# Side-chain replacements in a nanobody against a Bacteroides glutamine amidotransferase

A cysteine, lying among loops rich in polar and aromatic side chains, marks the site that this nanobody is modelled to occupy on a glutamine amidotransferase from Bacteroides. All structures and binding effects described here are computed, not measured.

Target sequence: MKINLLVCDWFEGTLPEFLTSFPELFYNLFDSVSATPSTYQLYDVQKGELPDKLETNELYLISGSRAGAYEQDGWIDNLRHFIRRAHRLQIKMVGICFGHQLIAQALGGKVELSPKGWGAGIRSSKVVLPRAETYFTGGEMRLFYNHNDQVVQLPAEAERIATSDFCENEGFVVGRHILCFQGHPEYTAAFAQHLLDSAHDVSPEVLKRAHDSILRDDAMGREAARWMMNLG

Starting nanobody: QLQLQESGPGLVKPSETLSLTCTVSGGSVNSVHYSWGWIRQPPGKGLEWIGHIYYKDRTRYNPSLENRVTISVDTSKNQFSLKLSSVTAADTAVYYCARLGGNYPLGDHRGQGTLVTVSS

Backbone model:
Amino acid sequence: MKINLLVCDWFEGTLPEFLTSFPELFYNLFDSVSATPSTYQLYDVQKGELPDKLETNELYLISGSRAGAYEQDGWIDNLRHFIRRAHRLQIKMVGICFGHQLIAQALGGKVELSPKGWGAGIRSSKVVLPRAETYFTGGEMRLFYNHNDQVVQLPAEAERIATSDFCENEGFVVGRHILCFQGHPEYTAAFAQHLLDSAHDVSPEVLKRAHDSILRDDAMGREAARWMMNLG
Amino acid sequence: QLQLQESGPGLVKPSETLSLTCTVSGGSVNSVHYSWGWIRQPPGKGLEWIGHIYYKDRTRYNPSLENRVTISVDTSKNQFSLKLSSVTAADTAVYYCARLGGNYPLGDHRGQGTLVTVSS
């Protein structure tokens, strides 16, 4: 499959030594769930790179970012216009973390900083969408998380995938062509631990709970990736 | 461009109150999208989170300090502040103010820090 990665942050200077670049997390994820390697096209969204021609047989993934979906930067506004165009054309689109938040906002939802604090480590949510149970067969979705903002209002067209007491909107779909997760299917235990080791602006209780969760190493990123590869 | 600048006395006597102010420029302390907080680094030790203040004056404090800590906002001066009561030598540290927002707690908007020494 051809996967178009709309890279919204490169994290240069903050990556662990075992990664050459942030997109490698996505290469490793998608190649782990396919019999044949996918092909990847990268777009540096912060520098204004976006696909011109959209193909119905390709996947378009909007990555995480340190940015807030509510920020006024021009590259974010350009990405909102792209999201609305892709939606009108029923193009297969995936949003991860920041991408999940921006797709929601672009289509009429709302994103805010959560008063519940930093979502970190592996967290469990209850699957509430019947067709999601094909991929999350136990009725439970476990993903790695790293976010302060949340989608507080879904678009009218959206259906919630999963929910928890910490985060009402852990994921959503729009039609059969848009799939979004607040969590990070591309994270590994090693990458998540690297992020915790550099976190110093957050509660020690959250850090301890996140650390303990990472030791379990039971995230369902591959299950999420199988759904992304079968979108449509 | 967002900038954060700590100010306040560098020397505080034991049992008194440590008081610091953070002046924010290039952004507003009165925003639903950001929280504003304090961290410190005692000599020879790692960074320690003190607390954050959120929209509508909601606060979260480190449980080990919560009895002694107050963080508040002055929207008219675009500032937020830290008060730490009943200080001892253990409270000697470099104190940093910071903004928390977006999706990663990487400390990307932090002041330069100010040393506060607790001494007779």

Numbering runs sequentially along each chain, without an antibody scheme. Each trial alters the best variant so far, called the working design, and is compared with it.

## Trial 1: p.Asn103His

Binder Asn103, in CDR3, lies against target Cys97 and His147 and hydrogen-bonds to Gln101 and the backbones of Arg66 and Ala67. Histidine here is predicted to be severely damaging and is discarded. The variant cannot be placed reliably, perhaps because a ring does not fit where the compact amide does.

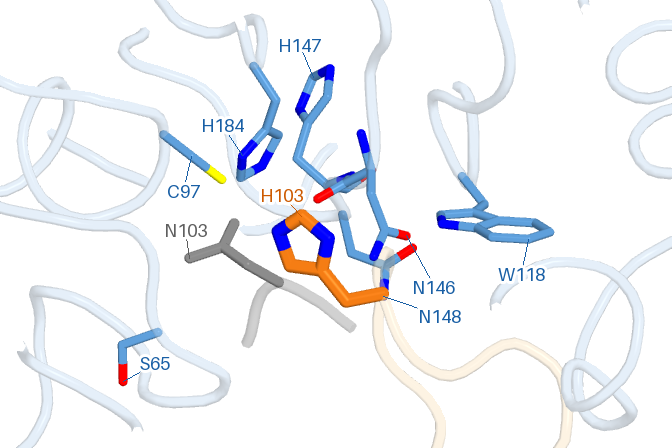
p.Asn103His overlaid on the earlier pose, with the old side chain gray, the new one orange, and target residues, including Cys97 and His147, blue. The close-ups each come from a single predicted structure, whose polar contacts are dashed; a bond that most other predictions lack is treated as absent in the text.

## Trial 2: p.Leu106Thr

Leu106 of CDR3 only grazes target Ser198, His200 and Asp201. Threonine is superior by the score and enters the working design. It settles against His200 and Asp201, polar neighbours that probably suit a small hydroxyl-bearing residue. Elsewhere, binder Val32 gains contact with target Glu112 and a backbone hydrogen bond with Leu113, although binder Gly107 loses its bond to Asp201.

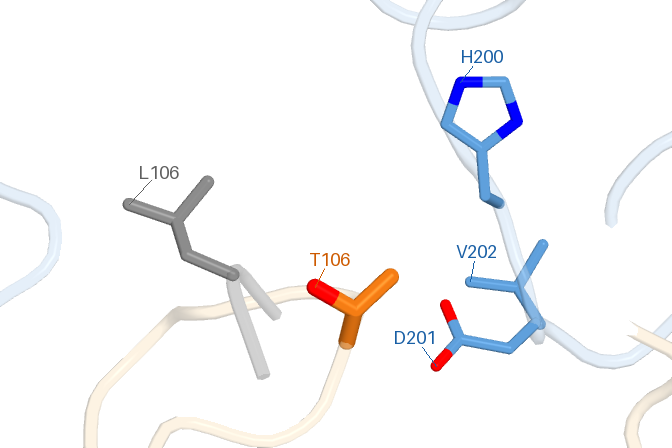
p.Leu106Thr beside target His200, Asp201 and Val202, with the old binder superimposed on the new pose.

## Trial 3: p.Pro105Ile

Pro105 of CDR3 rests on target Trp118. Isoleucine brings a large predicted loss, so proline stays. The new side chain also reaches target Asn146, Leu195 and Ala199, but binder Val32 loses its contacts. Proline's ring may maintain a loop shape that matters more than added hydrophobic surface.

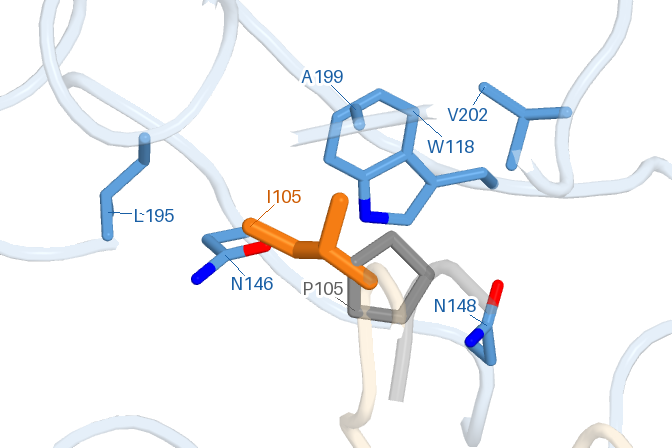
p.Pro105Ile among target Trp118, Asn146, Leu195 and Ala199.

## Trial 4: p.Tyr34Ile

In CDR1, Tyr34 leans on target Tyr70. The isoleucine variant is far inferior by the score and is set aside. No dependable bound arrangement emerges, which suggests that a branched aliphatic group cannot supply the broad aromatic face that meets Tyr70.

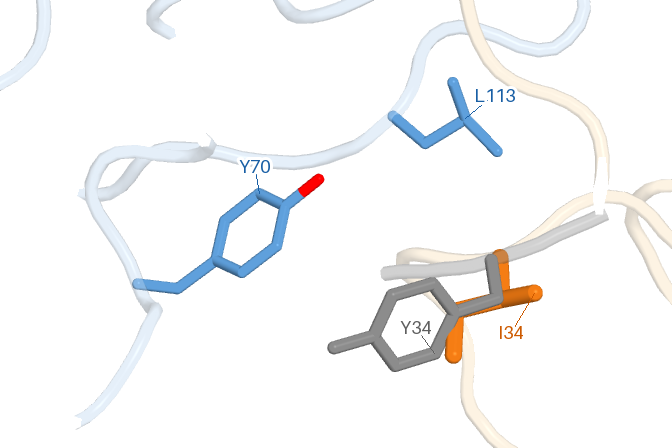
p.Tyr34Ile overlaid on the earlier pose, near target Tyr70 and Leu113.

## Trial 5: p.Ser35Val

Ser35 of CDR1 makes only glancing contact with target Leu113. Valine is predicted to be damaging, and serine is retained. Valine does pack against Leu113, but the backbone hydrogen bond between that residue and binder Val32 disappears. The added bulk may push CDR1 away from the target strand.

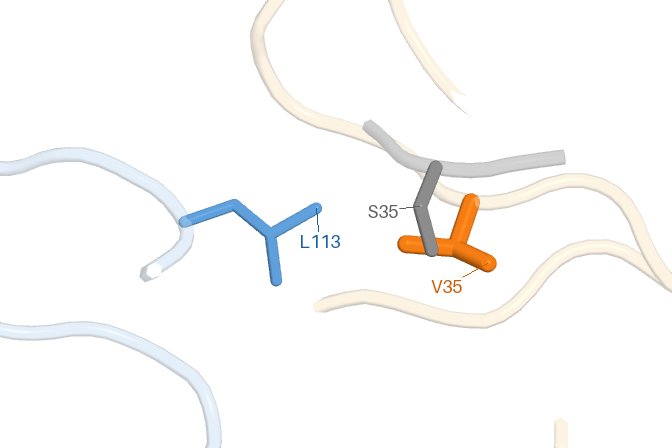
p.Ser35Val next to target Leu113.

## Trial 6: p.Tyr54Leu

Tyr54 of CDR2 spans target Leu113, Ser114 and Pro115. A large predicted loss rules out leucine. It reaches only Pro115, and binder Val32 again disengages. The long, flat tyrosine probably covers this stretch in a way the shorter side chain cannot.

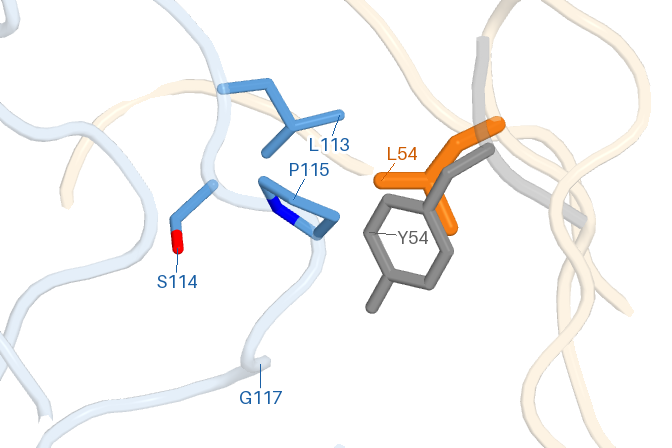
p.Tyr54Leu with target Leu113, Ser114 and Pro115.

## Trial 7: p.Arg58Ile

Arg58, also in CDR2, sits against target Pro115. Isoleucine is predicted to be advantageous and is carried forward. It touches the same residue, so the contacts do not explain the gain. Possibly a compact hydrophobic group matches the proline ring better than a flexible, charged one.

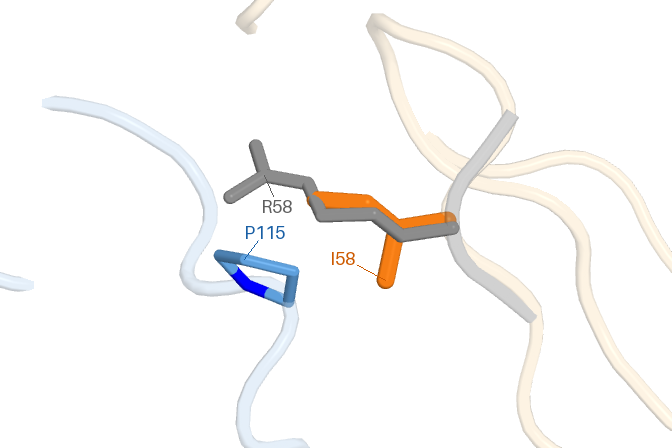
p.Arg58Ile beside target Pro115.

## Trial 8: p.Gly102Tyr

The backbone of CDR3 Gly102 hydrogen-bonds to target Tyr70. With tyrosine in its place, the design is far inferior by the score, and glycine remains. The variant's position on the target is uncertain; there is probably too little room for a ring.

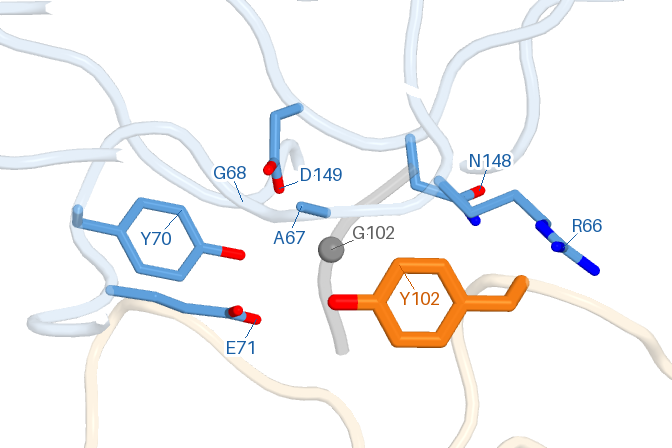
p.Gly102Tyr overlaid on the earlier pose, near target Ala67, Gly68 and Tyr70.

## Trial 9: p.Gly102Asn

Asparagine now replaces the same glycine, the backbone partner of target Tyr70. It too is predicted to be severely damaging and is dropped. It touches target Ala67 and Gly68 and hydrogen-bonds to Tyr70 and Asn148, but binder Asn103 loses its backbone bond with target Arg66. Both replacements at this position suggest that the loop needs glycine's small size or conformational freedom.

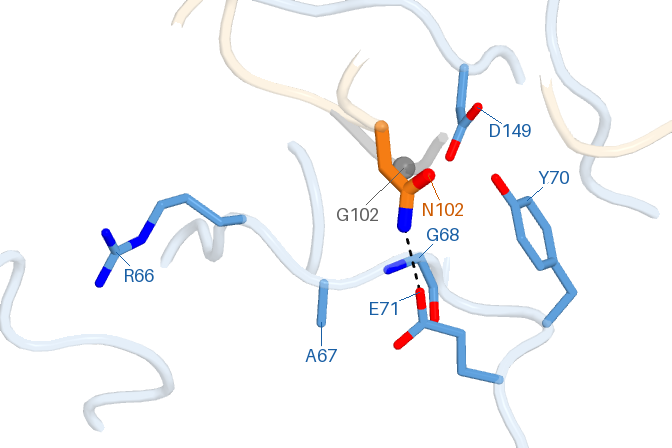
p.Gly102Asn among target Arg66, Ala67, Gly68 and Tyr70.

## Trial 10: p.Pro105Ile

Binder Pro105, still on target Trp118, is replaced in a design that now carries Ile58. The result is inferior by the score and is not kept. Isoleucine contacts target Trp118, Asn146, Ala199 and Val202 with nothing lost elsewhere, so the contacts leave the outcome unexplained. Loss of proline's rigidity remains a plausible cause.

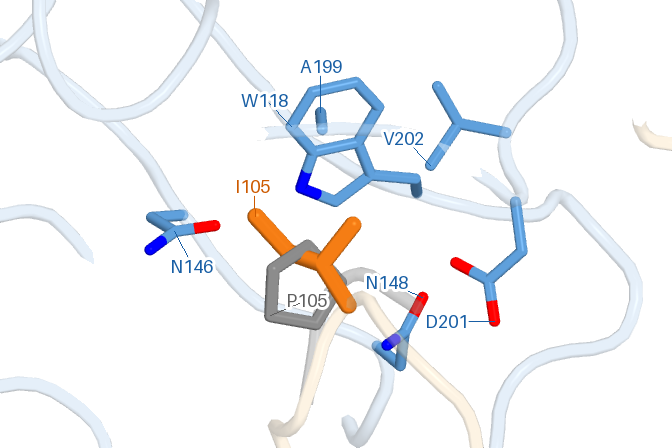
p.Pro105Ile with target Trp118, Asn146, Ala199 and Val202.

## Trial 11: p.Arg60Gly

Arg60 of CDR2 lies along target Lys116 and hydrogen-bonds to its backbone. Glycine gives a predicted loss, leaving the working design unchanged. The position no longer holds any lasting contact with the target, presumably because bridging this gap takes a long side chain.

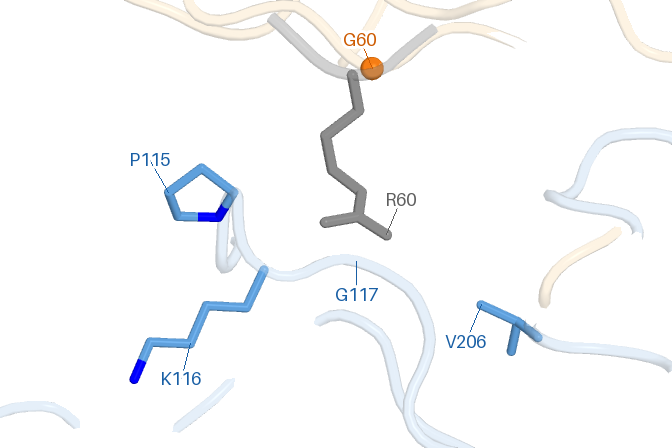
p.Arg60Gly near target Pro115, Lys116 and Gly117.

## Trial 12: p.Gly107Ser

Gly107 of CDR3 merely brushes target Asp201. Serine yields a predicted gain and joins the working design. It hydrogen-bonds to Asp201 through both backbone and side chain. A hydroxyl is a good donor to a carboxylate, and it likely helps secure this end of the loop.

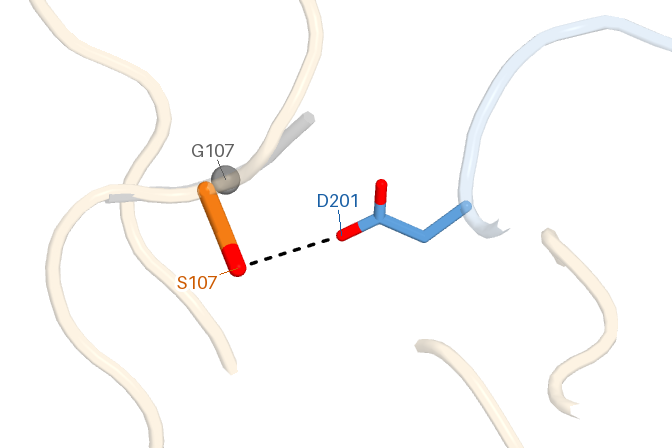
p.Gly107Ser beside target Asp201.

## Trial 13: p.Asn103His

Binder Asn103 now engages target Asp149 as well as Arg66, Ala67, Cys97, Gln101 and His147. Histidine is again far inferior by the score, so asparagine stays. Of those partners, only Arg66 remains in contact, supporting the inference that this polar network depends on the amide's size and geometry.

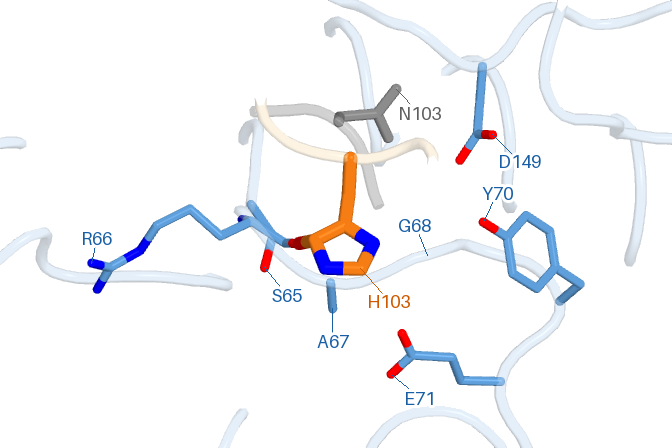
p.Asn103His with target Ser65, Arg66, Ala67 and Asp149.

## Trial 14: p.Pro105Ile

With Ser107 in the binder, Pro105 touches target Trp118 and Val202. Isoleucine is once more predicted to be damaging and is rejected. It meets target Trp118, Asn146, Leu195 and Ala199, while binder Val32 loses its backbone bond with target Leu113. Proline prevails in every background tried, probably through its effect on loop shape.

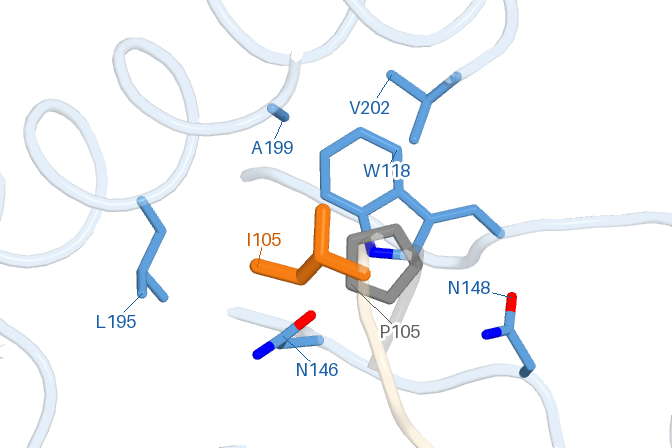
p.Pro105Ile amid target Trp118, Leu195, Ala199 and Val202.

## The design carrying p.Arg58Ile/p.Leu106Thr/p.Gly107Ser

The best design overall combines these three replacements. It is far superior to the start by the score, and its interface is predicted with confidence.

Final nanobody: QLQLQESGPGLVKPSETLSLTCTVSGGSVNSVHYSWGWIRQPPGKGLEWIGHIYYKDITRYNPSLENRVTISVDTSKNQFSLKLSSVTAADTAVYYCARLGGNYPTSDHRGQGTLVTVSS

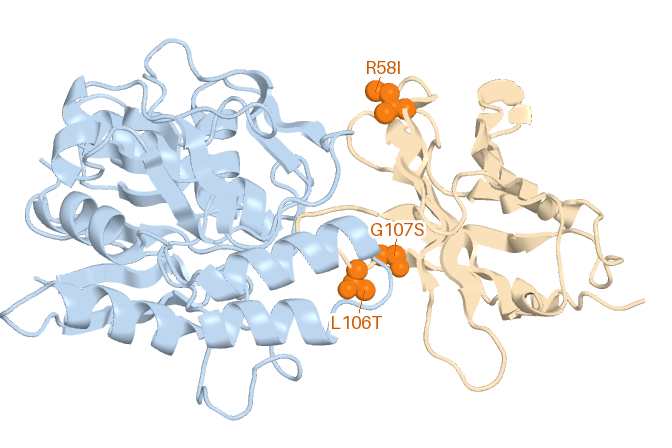
The final complex, with the target pale blue, the binder pale orange, and binder side chains Ile58, Thr106 and Ser107 as orange spheres.

## What the predictions favor

The modelled interface centres on CDR3. There the predictions favor glycine at 102, asparagine at 103 beside target Cys97, proline at 105 on target Trp118, and small hydroxyl-bearing residues at 106 and 107 near target Asp201. Binder Tyr104 and framework Trp49 also contact the target, but neither is varied.

In the other binder loops, the preference is for tyrosine at 34 and 54, a small residue at 35, a compact hydrophobic group at 58 and a long side chain such as arginine at 60. Replacements to avoid are those that enlarge binder positions 35, 102 or 103, exchange the proline, trade the CDR1 or CDR2 tyrosines tested for aliphatic groups, or strip the side chain from 60. Extra contacts alone do not ensure a predicted gain, especially when they cost a backbone hydrogen bond.